Designing a nanobody against a SagB/ThcOx family dehydrogenase

The target, a SagB/ThcOx family dehydrogenase from Bacteroidales: MIKKYRKSLMIMATLFSTLAGNAQPTALPAPEKTGGATIMEALWNRKACREFSDRSLTEQQLSNLLWAATGVNRPDEGKRTNATAVNMQEVSVYAVLPSGVCLYDHATHSLRKVANGDHRQLVAAGQDFVNDAPVSLVIVVDMGKFGDRQEMMRPMGAADAGIVAQNISLFCAATGLATVIRGTMDRKALQKLLGLKEGQEPLLNCPVGYARQH

The starting binder, a nanobody of 125 residues: QVQLQESGGGLVQAGGSLRLSCAASGHTLKDNPMGWFRQAPGKEREFVGAIWWNGGVTSYADSVKDRFTISRDNAKNTVYLEMNNLKPEDTAVYYCAAADEDRVSIRDEEDVAYWGQGTQVTVSS

Computed backbone of the complex, before any changes:
Amino acid sequence: MIKKYRKSLMIMATLFSTLAGNAQPTALPAPEKTGGATIMEALWNRKACREFSDRSLTEQQLSNLLWAATGVNRPDEGKRTNATAVNMQEVSVYAVLPSGVCLYDHATHSLRKVANGDHRQLVAAGQDFVNDAPVSLVIVVDMGKFGDRQEMMRPMGAADAGIVAQNISLFCAATGLATVIRGTMDRKALQKLLGLKEGQEPLLNCPVGYARQH
Amino acid sequence: QVQLQESGGGLVQAGGSLRLSCAASGHTLKDNPMGWFRQAPGKEREFVGAIWWNGGVTSYADSVKDRFTISRDNAKNTVYLEMNNLKPEDTAVYYCAAADEDRVSIRDEEDVAYWGQGTQVTVSS
């Protein structure tokens, strides 16, 4: 009796989920777990890059990059590559591309379409080199997840954004990509574009691409 | 009503090249993911490749990777499949496909909202 009742609930939950969805998440290819430099080589080579070539990233490179930033690496526990204060998991990553914006869904390793068009100027905020990058990762912290402790925990939320940014920086150094960690961006315009609620704050961004060759 | 019309198919020698075009009419698809599928005789239709809604990212089946290239020209409401170093096993009917605007890309037939009528590509030995 209990097994049959649980199966019925699962079927109803599945049907309800498929009927309620407006936006369709797109699965990314599985992250590649081999290759790249050793951690010590990545640490030795990691640096800020403010000059990008016009090369695009492949779908597989975007998948690997997003997973390295904040993906699930312990699926049985739902835990991620980046630490967060008290395991709050309050950090989200948006990808700003030349003609669109996506939200990375770490739980399903998928992308959800957020906006059409070129919004890279909102990330650049007057620093034109950012417009040359094939992708900018915007790191958003939901301070509201700390509830009554929001003000006390704001420094830890900011630190959590920094952990994601350093994952991105080390990944790029290990895989022949280039990036810089930035605080400058048009936060108000991004909050509106991304549909962020009060307490959800874009704190850092990382333009990612190939370094320009001289 | 969205209509997708493929062109550019035909007979080509192994090692040769072809360029397929897919012109869309009835609606501008500049914000839709686009892709290509193919069906060889007696086989199921299979994914060939896709271009994301924003035009900046492409994906390909392993069997055509590095030989086929997808591009789009939104001003002409057209998507292209450039096929190089063709092999006899590439012989198939090629179908243009589009997904709805709420998707980032196409991964399989379940994602497809609109199909073209298909164009024959035949690669001789």

The site combines a target loop around Q24 and T26, a helix carrying E59 and L62, and strands and loops running from L97 to N116. The nanobody sets W52 and W53 of CDR2 against a largely nonpolar patch, while CDR3 reaches the Q24 loop and CDR1 meets target K113 and N116. Nothing here is measured: structures and binding outcomes alike are computational predictions.

Numbering is sequential along each chain, with no antibody scheme, and from here on residues are the binder's unless marked as the target's. Each candidate is built on, and compared with, the best design so far, called the baseline.

We begin with W to F at position 53 and V to I at position 57. W53 rests against target L97, G100, C102 and K113 and hydrogen-bonds to target N116, while V57 touches target E59 and L62. If we make both changes, does binding suffer?

Prediction: No, binding improves, and both changes enter the baseline. F53 lies against target S99, G100, C102 and K113, and I57 keeps the contact with target E59. D102 gains target A23, though W52 loses target L97 and N54 loses its backbone bond to target S99. The smaller ring may fit better, but this pair alone cannot assign the credit.

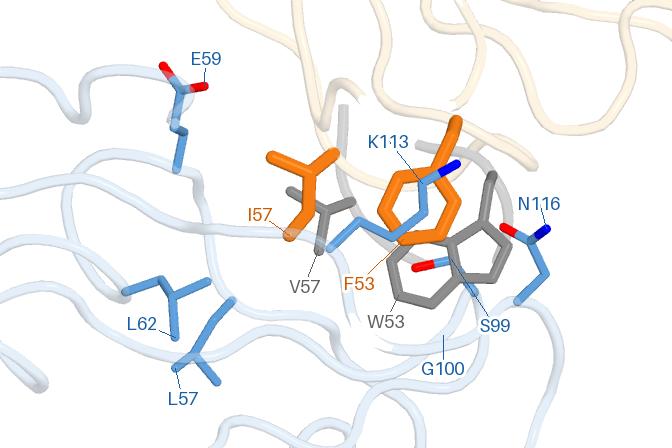
W to F at position 53 and V to I at position 57, with old side chains gray, new ones orange, and target residues, including E59, L62, S99 and K113, blue. Each close-up shows one of several predicted models, with close polar atoms joined by dashes; the text counts only contacts that most of the models share.

Next come D to L at position 31 and E to Y at position 110. D31 touches target N116 and bonds through its backbone to target K113; E110, in CDR3, only grazes target K7. How would you characterise the effect?

Prediction: Strongly unfavourable, so the baseline stays. L31 still meets target N116 but loses the backbone bond, and Y110 finds no lasting partner. R103 also loses a hydrogen bond to target P25. Those lost bonds may matter, though either change could be responsible.

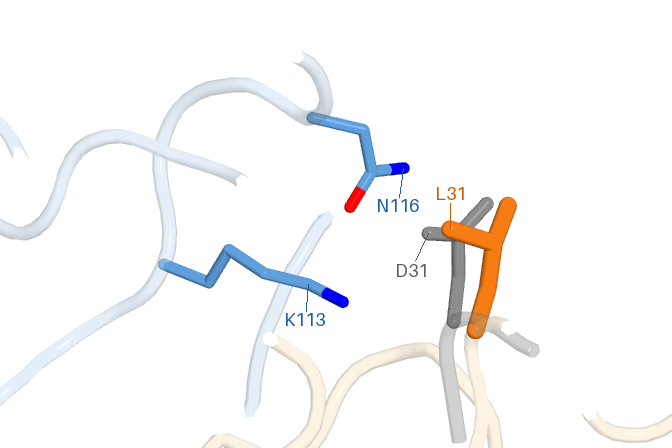
D to L at position 31, beside target K113 and N116.

Consider S to T at position 105, where the CDR3 serine just brushes target T26 and E59. Does this candidate bind more tightly or more loosely than the baseline?

Prediction: More tightly, and T105 is carried forward. Its contacts are as faint as serine's, so they do not explain the gain. Perhaps the branched side chain steadies the loop.

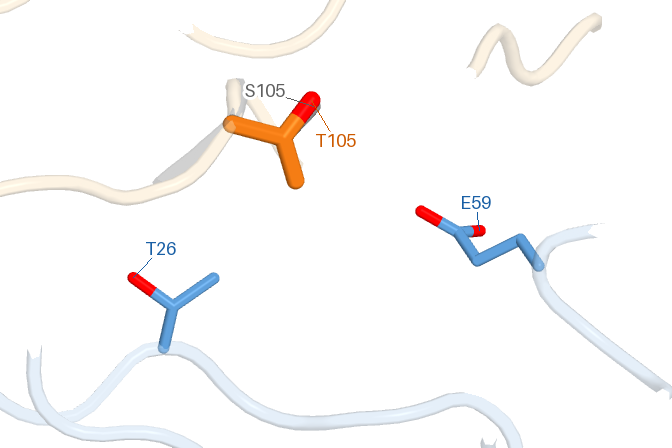
S to T at position 105 near target T26 and E59, with the old binder laid onto the new pose.

Now take F to Y at position 53, adding a hydroxyl to the ring that sits against target S99, G100, C102 and K113. True or false: this strengthens binding?

Prediction: False; binding weakens, and F53 stays. Tyrosine keeps those contacts, reaches target N116 and hydrogen-bonds to the backbone of target A115. A polar group must shed water to enter an interface, and the new bond may not repay that cost.

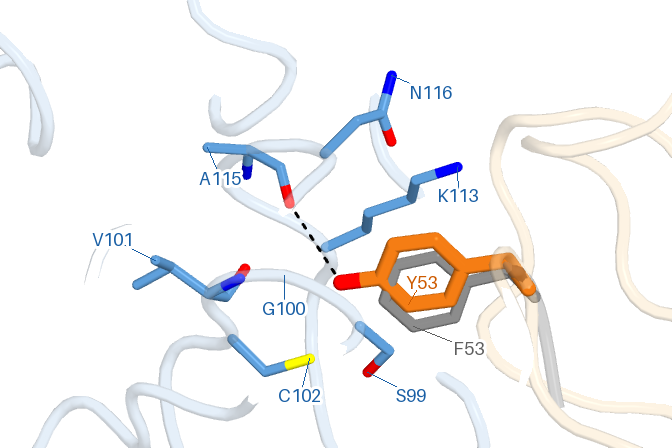
F to Y at position 53, among target S99, G100, C102, K113, A115 and N116.

N to A at position 54 shortens a CDR2 side chain that touches target S99 and hydrogen-bonds to its backbone. Where does this candidate stand relative to the baseline?

Prediction: About level, and the change is not kept. Alanine touches target S99 without the bond, while W52 picks up target L28. The asparagine's bond appears dispensable.

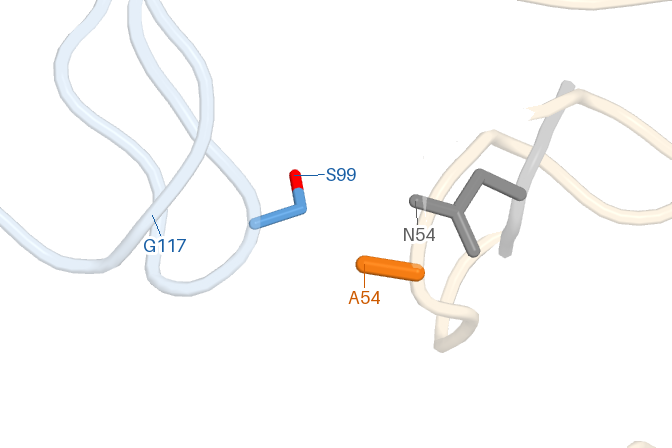
N to A at position 54, with target S99 and G117.

Suppose we pair S to G at position 59 with E to R at position 101. S59, in CDR2, scarcely reaches target E59, and E101, in CDR3, bonds through its backbone to target K113. Should this pair be avoided?

Prediction: Yes, binding drops sharply, and the baseline holds. The contacts at both positions persist, leaving the loss unexplained. Arginine might be repelled by the target lysine, or glycine might loosen CDR2.

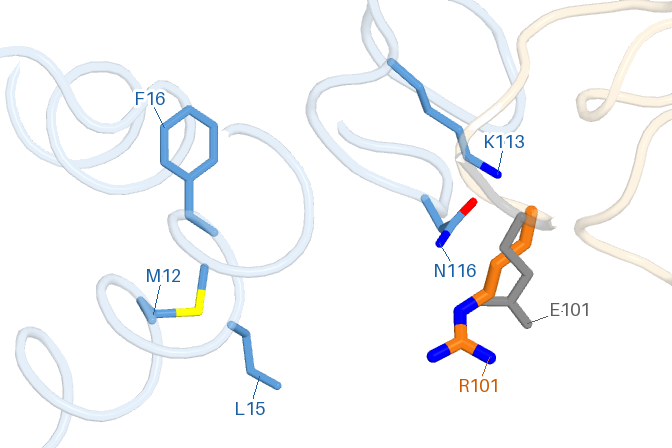
E to R at position 101, with target M12, L15, F16, K113 and N116.

In CDR3, R107 forms a salt bridge with target E59 and a hydrogen bond to the backbone of target A27. If we change R to Y at position 107, does binding suffer?

Prediction: Yes, severely, so tyrosine is dropped. It makes no stable contact with the target, and D102 lets go of target Q24, although W52 gains target L28. The rigid ring probably cannot reach arginine's partners; which partner matters more is unclear from this candidate.

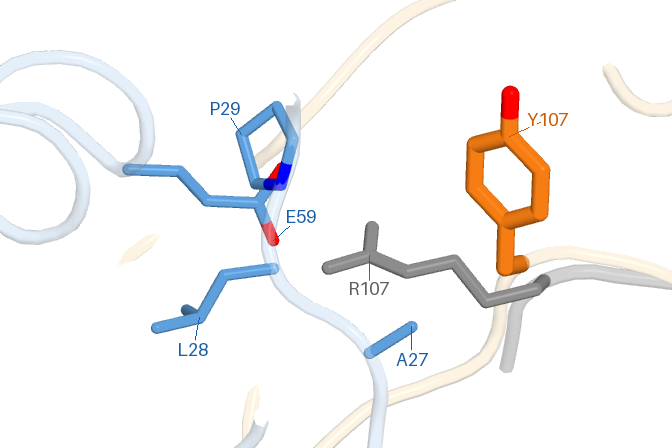
R to Y at position 107, near target A27, L28, P29 and E59.

Take D to G at position 31 with V to T at position 104. D31 meets target K113 and N116. V104, in CDR3, lies against target T26 and L111, with a backbone bond to the former. What is the effect on binding?

Prediction: Very unfavourable, and neither change is kept. Both backbone bonds survive, but G31 loses target N116 and T104 loses target L111. In CDR2, N54 releases target S99 as F53 bonds to it. A hydroxyl plausibly suits the target leucine less than valine's methyl does, though the glycine may share the blame.

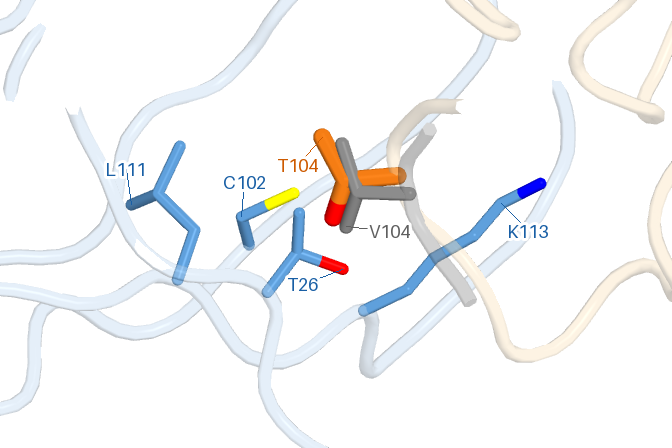
V to T at position 104, among target T26, C102, L111 and K113.

Now combine R to D at position 103 with T to S at position 105. R103, in CDR3, leans on target Q24 and bonds to the backbone of target P25; T105 skims target T26 and E59. Is binding tighter or looser?

Prediction: Much looser, leaving the baseline in place. Both new residues make only glancing contact. The bond to target P25 goes, as do contacts with target Q24 and S99. Serine undoes an earlier gain, and aspartate cannot donate a hydrogen bond as arginine does, so both may contribute.

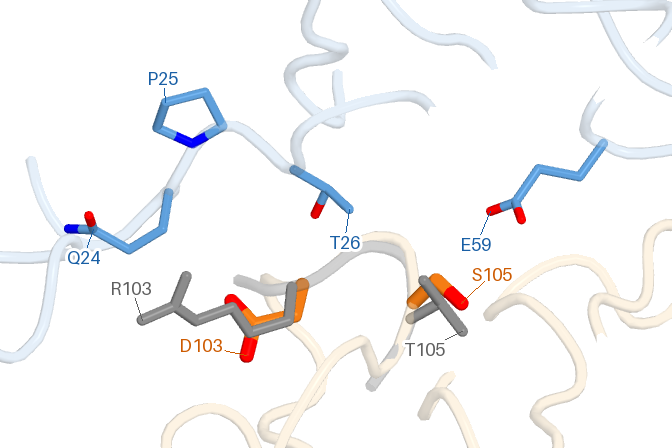
R to D at position 103 and T to S at position 105, with target Q24, P25, T26 and E59.

Try F to M at position 53 with D to E at position 102. F53 covers target S99, G100, C102 and K113, and D102, in CDR3, touches target A23 and Q24. True or false: this pair improves binding?

Prediction: False; binding is far weaker, and both are discarded. The pose shifts, M53 loses target G100 and C102, and E102 leaves its loop partners, merely brushing target K113. A flexible chain may replace a flat ring poorly, but the longer acid could also drive the shift.

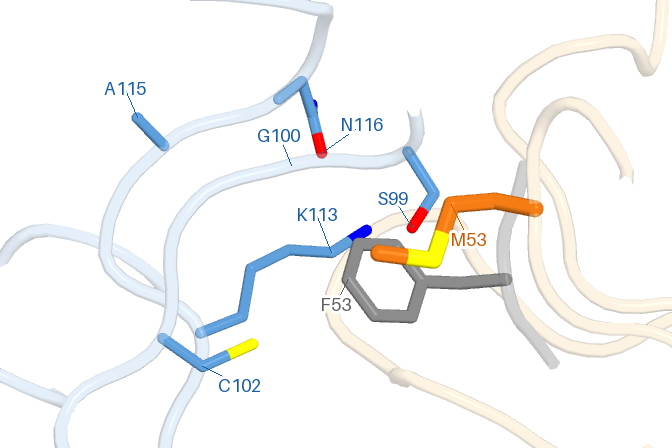
F to M at position 53, with target S99, G100, C102 and K113.

Here are G to I at position 55 and R to L at position 107. G55, in CDR2, lightly touches target S99, while R107 bonds to target A27 and E59. Where does this candidate stand?

Prediction: Far behind the baseline, which stays. No reliable pose emerges, so there are no new contacts to read. Leucine's side chain cannot hydrogen-bond, and isoleucine may strain a turn suited to glycine; either could account for the loss.

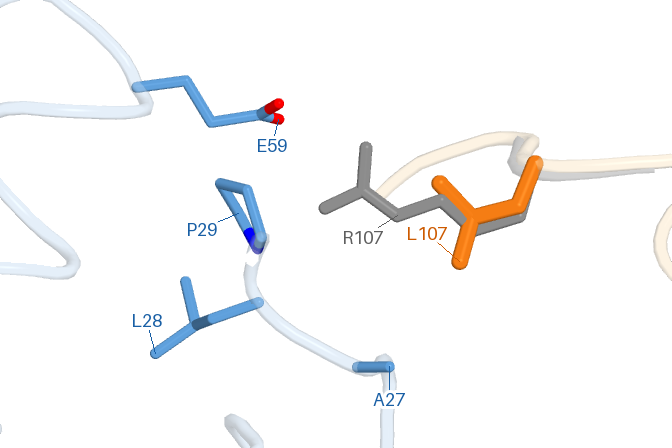
R to L at position 107 near target A27 and E59, with the variant laid onto the earlier design's pose.

Consider D to N at position 102 with T to F at position 105. D102 rests on target A23 and Q24, and T105 hardly meets target T26 and E59. Should we avoid these changes?

Prediction: Yes, binding drops, and neither is adopted. N102 bonds to the backbones of target N22 and Q24, and F105 spreads over target T26, A27 and L28. V104, however, loses its bond and packing with target T26 while gaining target C102. The new contacts may displace more valuable ones.

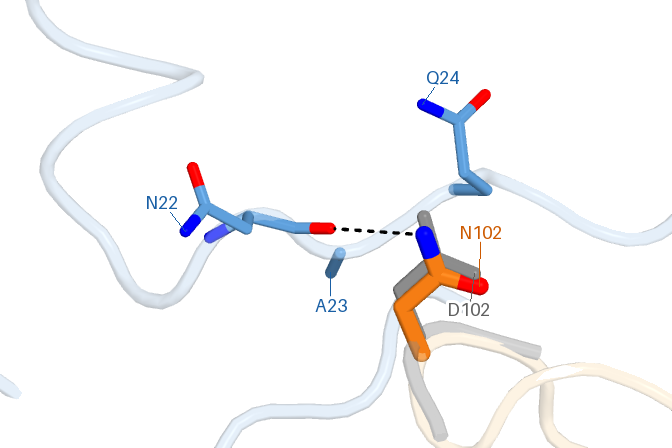
D to N at position 102, beside target N22, A23 and Q24.

Next are D to R at position 31 and W to I at position 52. D31 contacts target K113 and N116. W52 lies against target E59, L62 and L111 and hydrogen-bonds to that glutamate. If both change, does binding suffer?

Prediction: Yes, greatly, and the baseline is retained. The modelled complex is too uncertain to interpret. Isoleucine lacks tryptophan's broad face and hydrogen-bond donor, a plausible cause that we cannot separate from the charge reversal at position 31.

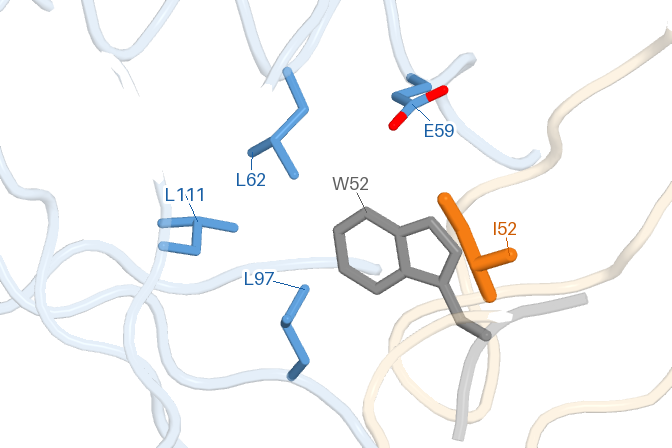
W to I at position 52, with target E59, L62, L97 and L111.

Now pair R to K at position 103 with R to N at position 107. R103 touches target Q24 and bonds to target P25; R107 bonds to target A27 and forms the salt bridge with target E59. How would you characterise the effect?

Prediction: Favourable; binding improves, and both changes join the baseline. N107 keeps the bond to the backbone of target A27 without the salt bridge, and K103 makes only light contact. W52 gains target L28, and D102 loses target Q24. Set beside tyrosine and leucine, asparagine suggests that bonding to the target backbone matters more at position 107 than charge does, though neither change can claim the gain alone.

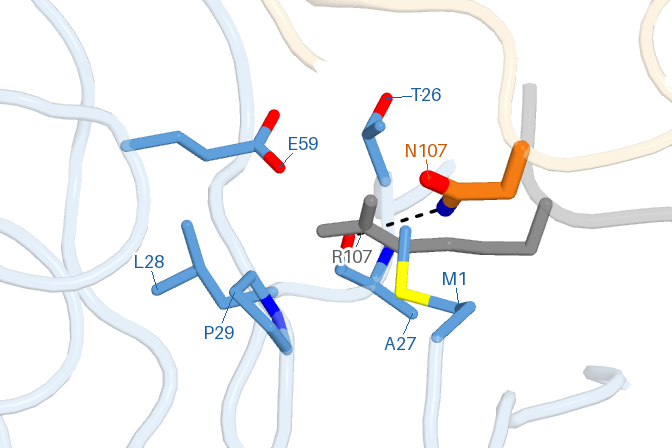
R to N at position 107, near target T26, A27, L28, P29 and E59.

On this baseline, try F to W at position 53, replacing the ring that meets target S99, G100, C102 and K113. Does the candidate bind more tightly or more loosely?

Prediction: Far more loosely, so F53 remains. Tryptophan trades target S99 for target L97 and bonds to target N116. As with tyrosine, an added hydrogen bond accompanies a loss, suggesting that this patch prefers a compact, nonpolar ring.

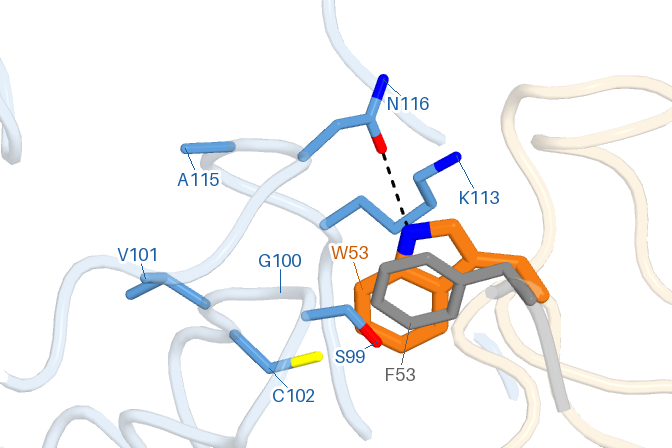
F to W at position 53, among target S99, G100, C102, K113 and N116.

D to P at position 100 alters a CDR3 residue with no lasting target contact. True or false: it strengthens binding?

Prediction: False; binding is essentially unchanged, and D100 stays. Proline also finds no steady partner, although K103 gains a bond to the backbone of target P25. The loop seems to tolerate the restriction without profiting from it.

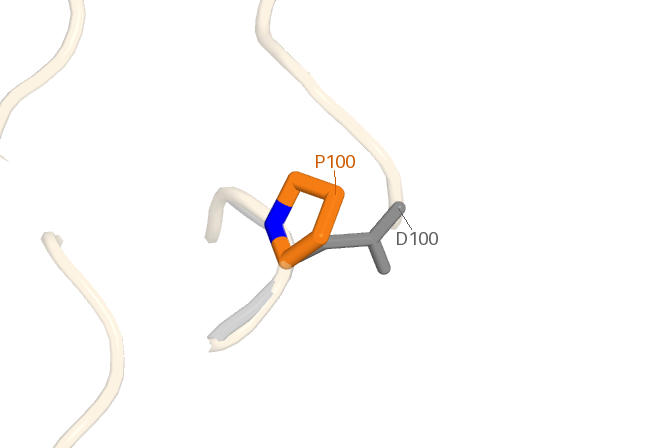
D to P at position 100, with no target residue close enough to be drawn.

L to F at position 29 enlarges a CDR1 residue that makes no consistent contact with the target. Where does this candidate stand?

Prediction: Roughly level with the baseline, which keeps L29. Phenylalanine does not engage the target either, probably explaining why so little changes.

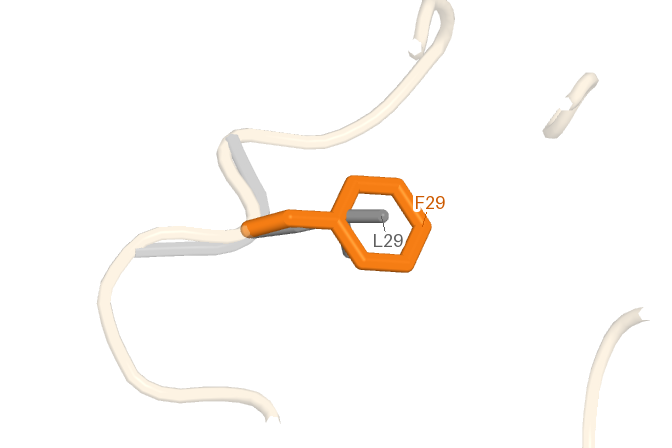
L to F at position 29, with the old binder laid onto the new pose and no target residue near enough to be drawn.

The best design therefore carries W to F at position 53, V to I at position 57, R to K at position 103, S to T at position 105 and R to N at position 107. It is predicted to bind far better than the starting nanobody, with a confidently modelled interface.

Its sequence: QVQLQESGGGLVQAGGSLRLSCAASGHTLKDNPMGWFRQAPGKEREFVGAIWFNGGITSYADSVKDRFTISRDNAKNTVYLEMNNLKPEDTAVYYCAAADEDKVTINDEEDVAYWGQGTQVTVSS

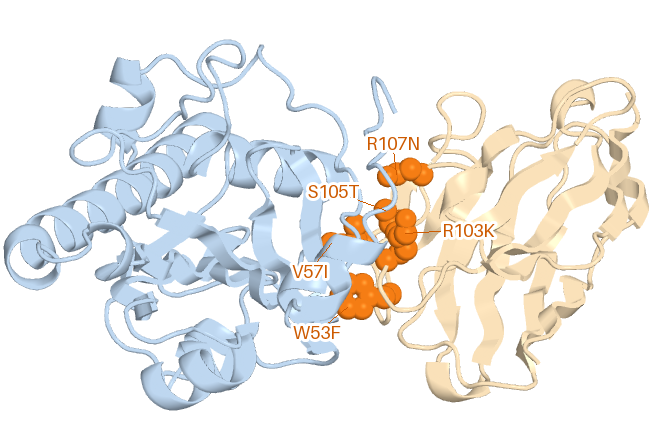
The whole final complex, with the target pale blue, the binder pale orange, and side chains that differ from the start as orange spheres.

What, then, does this target want? In CDR2, the predictions favour two aromatic residues: W52, spanning target L28, L62, L97 and L111 while bonding to target E59, and F53, against target S99, G100, C102 and K113. Phenylalanine at position 53 is the best-supported choice, outranking both tyrosine and tryptophan in single changes. I57 lies alongside, against target E59, and position 54 accepts asparagine or alanine.

In CDR3, the predictions favour threonine at position 105 and a side chain at position 107 that can hydrogen-bond to the backbone of target A27, with the salt bridge optional. The favoured design also keeps nonpolar V104 against target L111, along with backbone bonds from V104 to target T26 and from D31 and E101 to target K113.

The predictions discourage larger, more polar rings at position 53 and tyrosine at position 107. With less certainty, because the changes come in pairs, they also discourage replacing D31, W52, D102 or V104, and reversing the charge at position 101 or 103. At this site, extra contacts alone are a poor guide to predicted binding.